# Tuning an antibody Fv against a SPOR domain-containing protein

The surface this antibody covers is mostly helical, with a hydrophobic, partly aromatic patch, several positively charged arginines and some adjoining loops. It belongs to a SPOR domain-containing protein from a Ktedonobacteraceae bacterium.

Target: MKNTPEGRSHAKLPTIQQIRREHHLTSRVVAATANVEFRTEYLLEIGAFVDHADALKVLQALSTLTGEQYTLENVGGLCVATPNMKEEQHPRYS

Starting Fv: VH: EVQLVESGAEVKKPGSSVKVSCKASGGTSRILATTWVRQAPGQGLEWVGGFYRKTGTTNYAQKFQGRVTITADESTSTAYMELTSLTSEDTAVYYCAREDSYYFGYLHPWGQGTLVTVSS VL: DIQLTQSPSSLSASVGDRVTITCQASQDVYDMLNWYQQKPGKAPNLLIYDANKLQTGVPSRFRGSGSGTDFTFTISSLQPEDIATYYCQQSDSELITFGQGTRLEIK

Modelled complex:
Amino acid sequence: MKNTPEGRSHAKLPTIQQIRREHHLTSRVVAATANVEFRTEYLLEIGAFVDHADALKVLQALSTLTGEQYTLENVGGLCVATPNMKEEQHPRYS
Amino acid sequence: EVQLVESGAEVKKPGSSVKVSCKASGGTSRILATTWVRQAPGQGLEWVGGFYRKTGTTNYAQKFQGRVTITADESTSTAYMELTSLTSEDTAVYYCAREDSYYFGYLHPWGQGTLVTVSS
Amino acid sequence: DIQLTQSPSSLSASVGDRVTITCQASQDVYDMLNWYQQKPGKAPNLLIYDANKLQTGVPSRFRGSGSGTDFTFTISSLQPEDIATYYCQQSDSELITFGQGTRLEIK
Repeated sequence: MKNTPEGRSHAKLPTIQQIRREHHLTSRVVAATANVEFRTEYLLEIGAFVDHADALKVLQALSTLTGEQYTLENVGGLCVATPNMKEEQHPRYS
Repeated sequence: EVQLVESGAEVKKPGSSVKVSCKASGGTSRILATTWVRQAPGQGLEWVGGFYRKTGTTNYAQKFQGRVTITADESTSTAYMELTSLTSEDTAVYYCAREDSYYFGYLHPWGQGTLVTVSS
Repeated sequence: DIQLTQSPSSLSASVGDRVTITCQASQDVYDMLNWYQQKPGKAPNLLIYDANKLQTGVPSRFRGSGSGTDFTFTISSLQPEDIATYYCQQSDSELITFGQGTRLEIK
């Protein structure tokens, strides 16, 4: 069972970069498939804060492109803003 | 503001290895990534590789793959770059630079640079 | 890999001149293109990020523009302290690429 437990080491879960490299996918293809700006996919891959809705779009795109199910619980190294996060704690989005 | 201080200049023989350090101070919780860039005398900037703290991911330029190892010690806020099998073409100033947690995609600030001289 | 080609490789200009440097990317880099100044014997210093945004403390005579593959860096009125080599740079999640540099001299 693939899950992303809170506070667990990301070494146990694959990162977006690892998954897409194994499937010969570029970050540009993933961003295009997710219908997000390239910067958004870039931010999610490097572990910067990304809006919850955008993170779900990228993970759905990755799932579609690979034929596997990827979620916030089974992908490592993500830093996703919750819907209720206060703005001062949320990465700057315009 | 984050400040980056690198280790001192080194003189090495061909075939040996060098390990350059980069110590961060002043707001280190905002460091997302540490990047290494080198510059041979009279030449341009050449990316060596980098380490993303949150993902634990390292990326290396193809040219250095197999010869470079980039690591970090969170307890001392120090990053390291080790380059092996040195030749005279590796003579350069080696810079570390940081990527900030809030302002991504560019390198700021930079360390002062570490001159590594490889001479036969 | 993405390549960045700067033009010209070097130039000389007089104080007060308008200086223009271009950077062409081999692939679409969107607005994720930065400009650095490196004075002799010093580390590079960020001037412009995200194609056209001025870093804090950078004089307003420096400007950047462009998106996609074609980018321009301009100094509206060259000053003596602007003697430096200028670099464009792009990042993606895997690679960082620098242009080859443009050496600017004052006549």

Every structure here is a model, and every effect on binding is computed from those models, not measured. Antibody residues carry H: for the heavy chain or L: for the light chain, while target residues have no prefix. Numbering runs sequentially along each chain, not by an antibody scheme. Each mutant is built on and compared with the template, the best design so far.

1. What happens with L:Glu94 to Asp? This CDR-L3 glutamate lies against Arg20 and forms salt bridges with Arg20 and Arg21. Prediction: the mutant outperforms in silico and becomes the template. Aspartate keeps the bridges, and L:Asp92 gains one to Arg28. The shorter acid may let the loop settle better among the arginines.

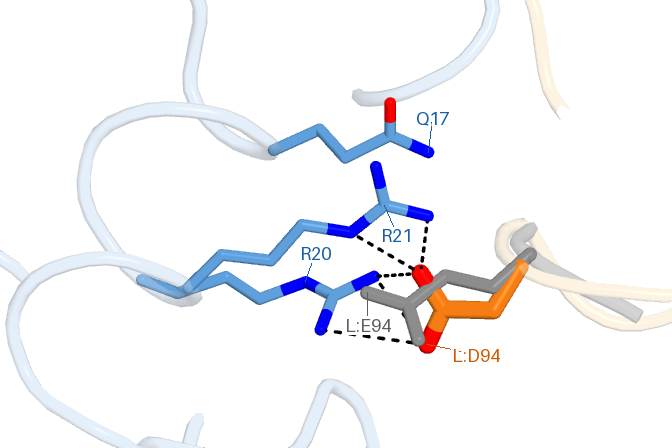
L:Glu94 to Asp beside Gln17, Arg20 and Arg21, with the old side chain gray, the new one orange and target residues blue. The close-ups each come from a single predicted structure, whose polar contacts are dashed; the description keeps to bonds found in a majority of the models.

2. How does H:Phe104 to Leu fare? The CDR-H3 ring rests on Leu43 and Arg92. Prediction: computed affinity is about the same, and the template stays. Leucine keeps Leu43 and exchanges Arg92 for Tyr42, apparently an even trade.

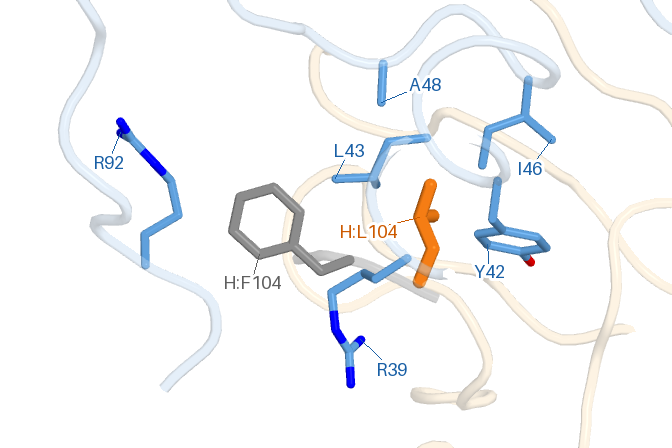
H:Phe104 to Leu, with Tyr42, Leu43 and Arg92.

3. What does H:Tyr52 to Asn do? In CDR-H2, the tyrosine leans on Ile46. Prediction: modelled binding is stronger, and the swap is kept. Asparagine hydrogen-bonds to the backbone of Ile46, which seems to outweigh packing lost elsewhere on Tyr42, Ala48 and Pro91. Even a hydrophobic residue offers polar partners through its main chain.

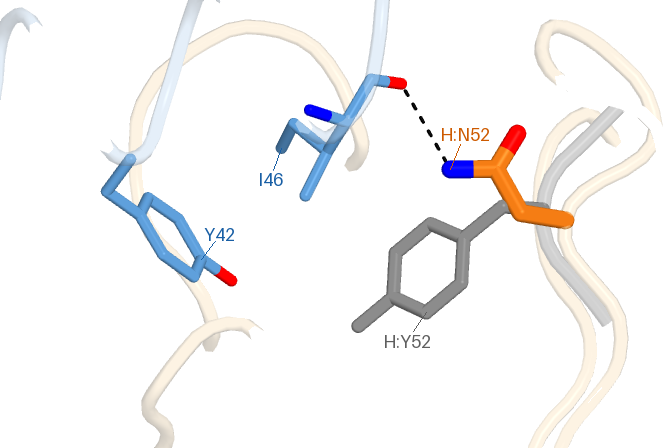
H:Tyr52 to Asn, near Tyr42 and Ile46.

4. What about H:Asn52 to Val? This replaces the side chain bonded to the Ile46 backbone. Prediction: the mutant underperforms in silico, so asparagine stays. Valine touches Ile46 but cannot make that hydrogen bond, and other contacts reshuffle. With both tyrosine and valine trailing asparagine, the bond probably matters more here than packing.

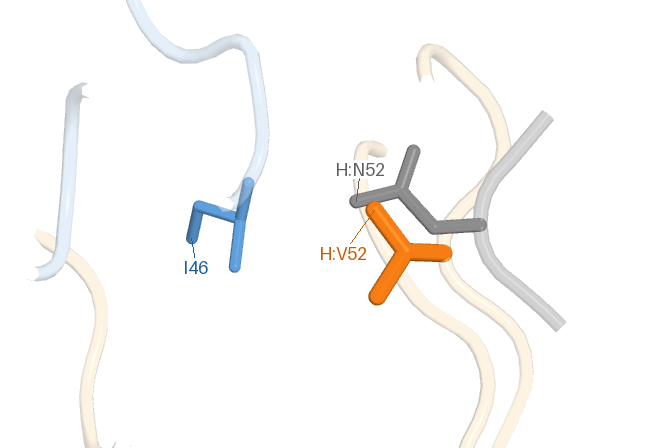
H:Asn52 to Val, next to Ile46.

5. How does the interface respond to L:Met32 to Phe? The CDR-L1 methionine nestles against Phe38, Arg39 and Tyr42. Prediction: computed affinity falls sharply, and the swap is dropped. Phenylalanine meets the same residues, so the contacts do not explain the loss. A rigid ring may fit poorly where a flexible chain can adapt.

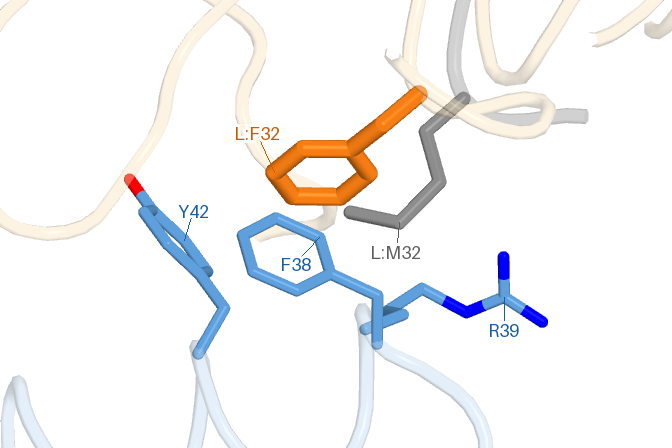
L:Met32 to Phe, among Phe38, Arg39 and Tyr42.

6. What comes of H:Phe104 to Pro? In the current template, the ring only grazes Arg39. Prediction: modelled affinity rises, making this the new template. Proline sits against Leu43 and Ile46, and H:Leu32 regains contact with Ala48. Leucine also touched Leu43, without benefit in an earlier template, so the gain may come from reaching Ile46 or from stiffening the loop.

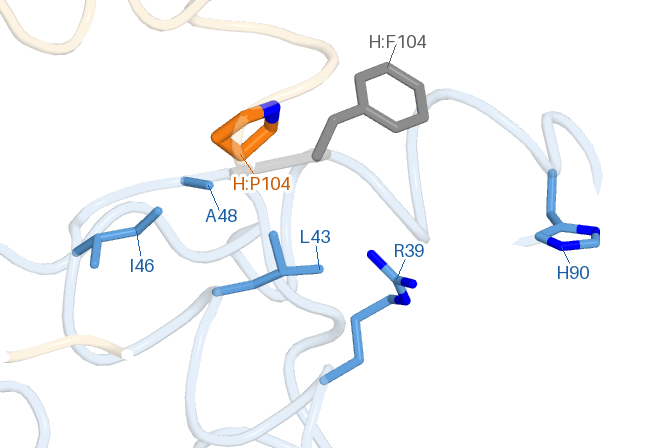
H:Phe104 to Pro, with Arg39, Leu43, Ile46 and Ala48.

7. What is the effect of H:Gly105 to Thr? This CDR-H3 glycine just brushes Tyr42. Prediction: the two designs are about level in silico, and glycine stays. Threonine skims Arg39 and Tyr42, while the H:Pro104 backbone and L:Ser91 gain contacts with Tyr42. These additions apparently bring little net benefit.

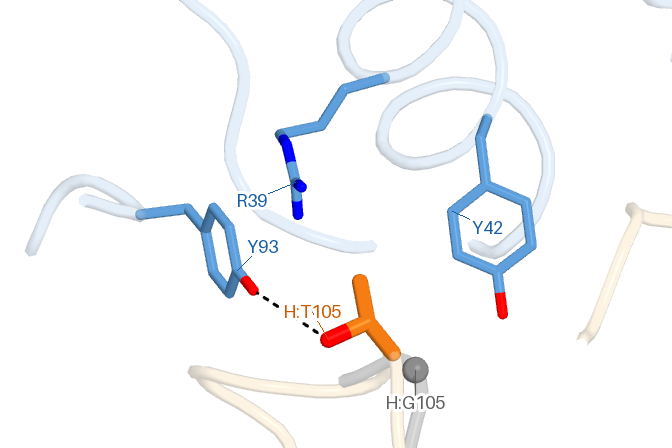
H:Gly105 to Thr, near Arg39, Tyr42 and Tyr93.

8. What if H:Lys54 to Val and H:Thr57 to Asp come together? Both lie in CDR-H2, where the lysine rests on Gly47 and the threonine hardly reaches Thr15 and Gln17. Prediction: binding is expected to be stronger, and both swaps carry forward. Valine keeps the Gly47 contact, while aspartate hydrogen-bonds to Thr15 and Gln18 and presses against Thr15 and Gln17. The new bonds may help, as may a more negative loop facing an arginine-rich site, but neither swap is tested alone.

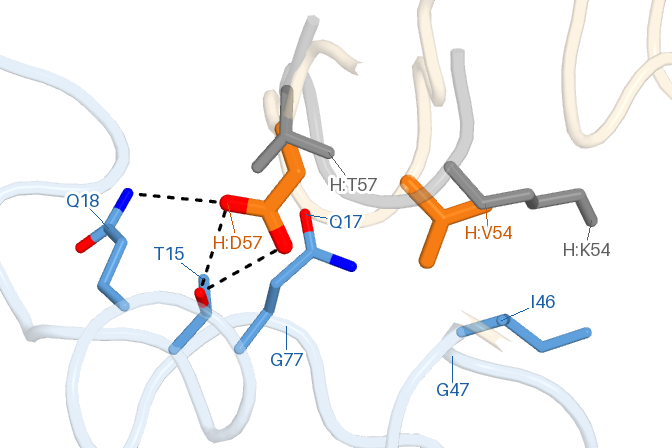
H:Lys54 to Val and H:Thr57 to Asp, with Thr15, Gln17, Gln18 and Gly47.

9. How does H:Arg53 to Tyr compare? This CDR-H2 arginine has no lasting contact with the target. Prediction: computed affinity hardly moves, and the template is unchanged. Tyrosine finds no partner either, which probably explains the tie despite some rearranged packing around Ile46 and Ala48.

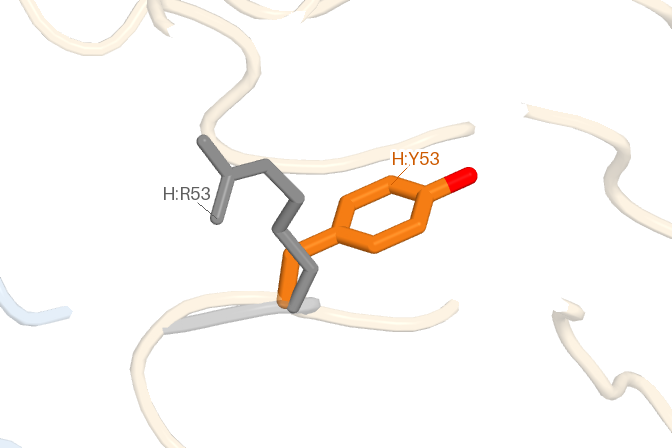
H:Arg53 to Tyr, with no target residue close enough to draw.

10. What follows from pairing H:Leu32 to His with L:Asp94 to Tyr? The CDR-H1 leucine contacts Ile46 and Ala48, and the aspartate bridges to Arg20 and Arg21, close to the like-charged Glu45. Prediction: the mutant underperforms heavily in silico and is discarded. The model cannot place it reliably, so its contacts are unknown. Losing hydrophobic packing, salt bridges or both could be responsible.

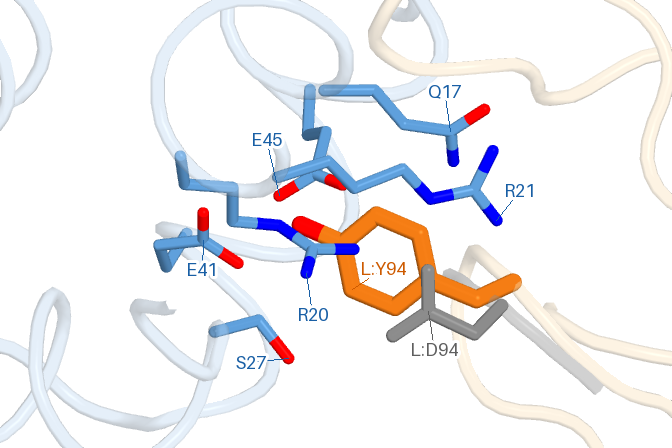
L:Asp94 to Tyr, laid onto the template's pose, with Arg20, Arg21 and Glu45.

11. Where does L:Ser93 to Pro lead? This CDR-L3 serine hydrogen-bonds to Arg20, Ser27 and Glu45, and through its backbone to Gln17. Prediction: modelled binding is about equal, so serine remains. Proline keeps the backbone bond and fits against Ser27, Tyr42 and Glu45, while L:Asp92 picks up a salt bridge to Arg28 that this template lacks. These gains plausibly offset the lost hydrogen bonds.

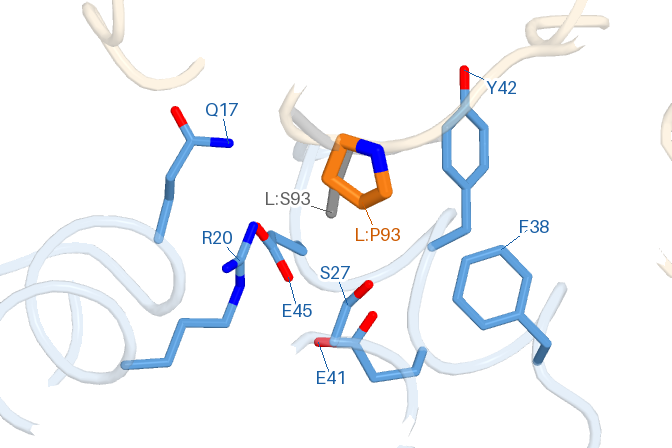
L:Ser93 to Pro, with Gln17, Arg20, Ser27, Tyr42 and Glu45.

12. What does L:Asp94 to Trp bring? The aspartate pairs with Arg20 and Arg21 while sitting near Glu45. Prediction: computed binding is weaker, and aspartate is retained. Tryptophan lies across Gln17, Arg20 and Arg21 without salt bridges, and L:Ser93 loses its bond to Ser27. Bulk seems a poor substitute for negative charge here.

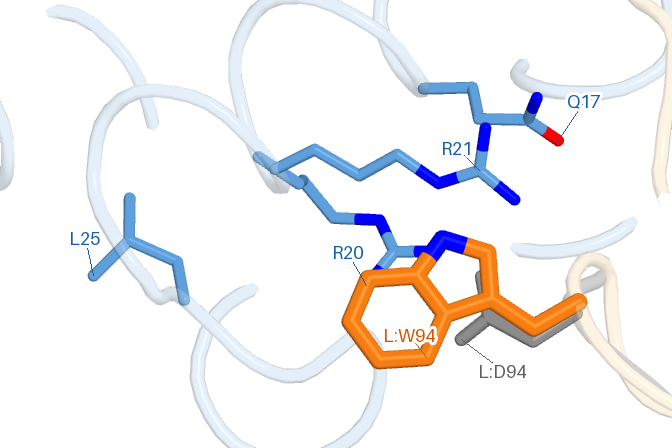
L:Asp94 to Trp, beside Gln17, Arg20 and Arg21.

13. How does H:Thr55 to Trp play out? The CDR-H2 threonine is tucked against Ile46 and Gly77. Prediction: modelled affinity falls steeply, and the template stands. Tryptophan contacts Thr15 and Gly77, and the antibody shifts on the target. H:Leu32 leaves Ile46 and Ala48, and H:Asn52 loses its bond to the Ile46 backbone. The large ring probably pries this region loose, at a cost that new contacts elsewhere cannot repay.

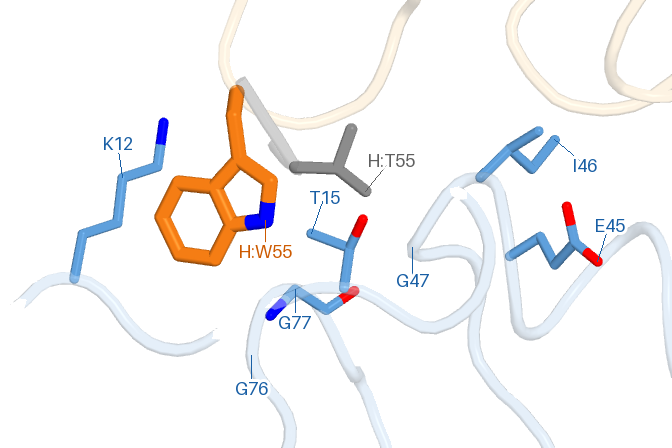
H:Thr55 to Trp, with Thr15, Ile46 and Gly77.

14. What does H:Gly105 to Thr do in the present template? The glycine still makes only glancing contact with Tyr42. Prediction: it is again roughly a tie in silico, and the swap is not adopted. Threonine lightly touches Arg39 and Tyr42. H:Pro104 gains contacts with Tyr42 and Ala48, perhaps balanced by lost hydrogen bonds from H:Asn59 to Gln17 and from L:Ser93 to Arg20.

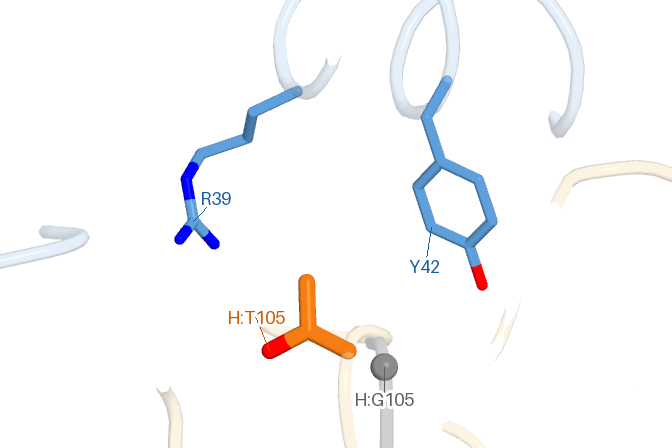
H:Gly105 to Thr, next to Arg39 and Tyr42.

15. What about H:Glu99 to Arg together with H:Pro104 to Ser? In CDR-H3, the glutamate hydrogen-bonds to Tyr42, and the proline covers Leu43 and Ile46. Prediction: computed binding is far weaker, and neither swap is kept. No dependable binding position emerges. Adding positive charge toward a basic surface and giving up hydrophobic packing are both plausible causes, but they cannot be separated.

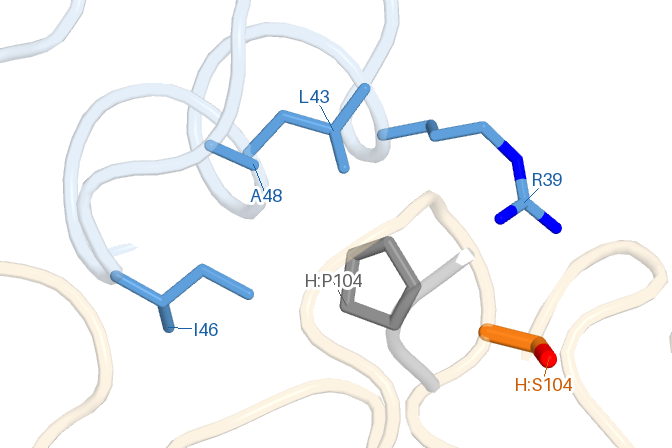
H:Pro104 to Ser, laid onto the template's pose, with Arg39, Leu43, Ile46 and Ala48.

16. How does H:Thr58 to Pro turn out? This CDR-H2 threonine scarcely meets Gln17 and Arg21. Prediction: the mutant underperforms by a wide margin in silico and is set aside. Proline holds no consistent contact, and the antibody repositions. H:Asn52 switches from the Ile46 backbone to Gln17, and H:Leu32 loses Ile46 and Ala48. Proline's constrained backbone may distort the segment that supports these contacts.

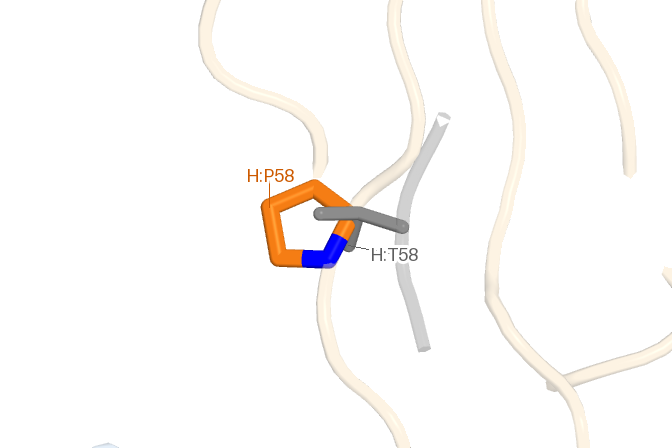
H:Thr58 to Pro, with the template laid onto the new pose and no target residue close enough to draw.

17. What results from L:Gln55 to His? The CDR-L2 glutamine has no regular partner on the target. Prediction: modelled affinity is essentially unchanged, so glutamine stays. Histidine has none either, suggesting that this position lies outside the working interface.

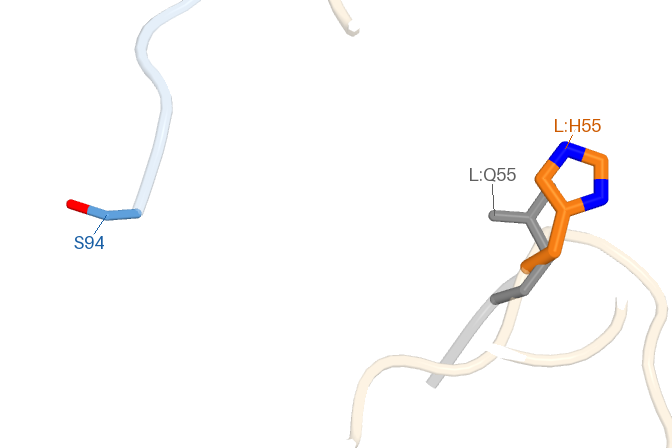
L:Gln55 to His, with the target's Ser94.

18. How do H:Gly105 to Thr and L:Ser93 to Pro behave together? The glycine brushes Tyr42, and the serine bonds to Gln17, Arg20, Ser27 and Glu45. Prediction: the pair roughly matches the template in silico and does not replace it. Both new side chains lean on Tyr42 and the H:Pro104 backbone bonds to it, but H:Glu99 loses its own bond there. With serine's side-chain bonds also gone, gains and losses appear to cancel.

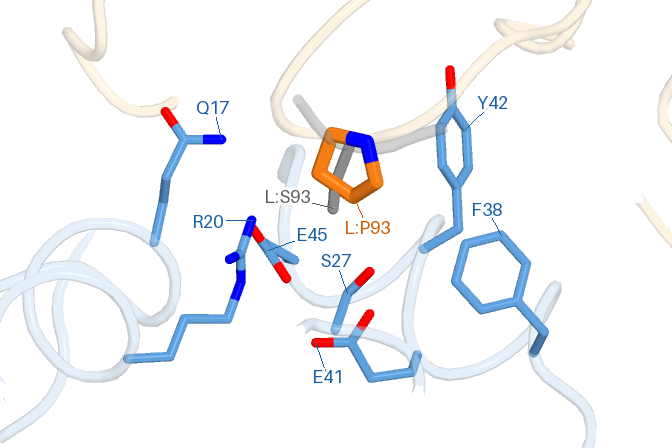
L:Ser93 to Pro, among Gln17, Arg20, Ser27, Tyr42 and Glu45.

The best design overall is mutant 8, which far outperforms the starting Fv in silico and has a confidently modelled interface. It carries H:Tyr52 to Asn, H:Lys54 to Val, H:Thr57 to Asp, H:Phe104 to Pro and L:Glu94 to Asp.

Final Fv: VH: EVQLVESGAEVKKPGSSVKVSCKASGGTSRILATTWVRQAPGQGLEWVGGFNRVTGDTNYAQKFQGRVTITADESTSTAYMELTSLTSEDTAVYYCAREDSYYPGYLHPWGQGTLVTVSS VL: DIQLTQSPSSLSASVGDRVTITCQASQDVYDMLNWYQQKPGKAPNLLIYDANKLQTGVPSRFRGSGSGTDFTFTISSLQPEDIATYYCQQSDSDLITFGQGTRLEIK

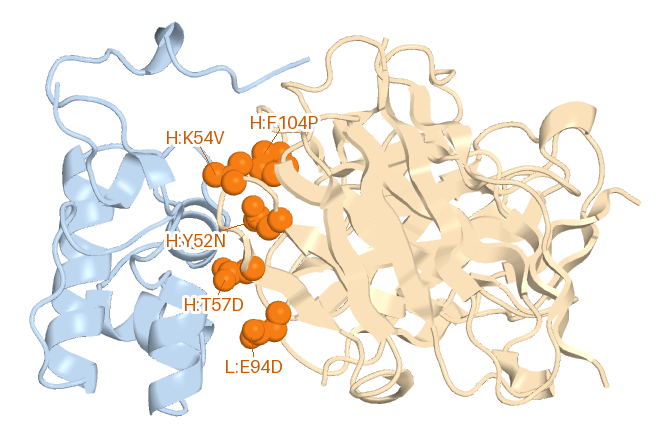
The final complex, with the target pale blue, the antibody pale orange and side chains that differ from the start as orange spheres.

On this target, the predictions favor acids facing the arginines. At L:94, opposite Arg20 and Arg21, aspartate is preferred to both glutamate and tryptophan. L:Asp31 and L:Asp50 likewise pair with Arg39, though neither is varied.

Around Leu43, Ile46 and Ala48, the models favor modestly sized side chains: proline at H:104, threonine at H:55, and asparagine at H:52 to bond with the target's backbone. Flexible methionine at L:32 suits Phe38, Arg39 and Tyr42. H:Val54 and H:Asp57 are favored as a pair, with the acid bonding to Thr15 and Gln18. H:Leu32 and H:Glu99 look worth keeping, although each is changed only alongside another swap.

The predictions argue against bulky rings at L:32, L:94 and H:55, and against proline at H:58. Swaps at H:53 and L:55, or extra contacts with Tyr42 from H:105 and L:93, bring no clear computed gain.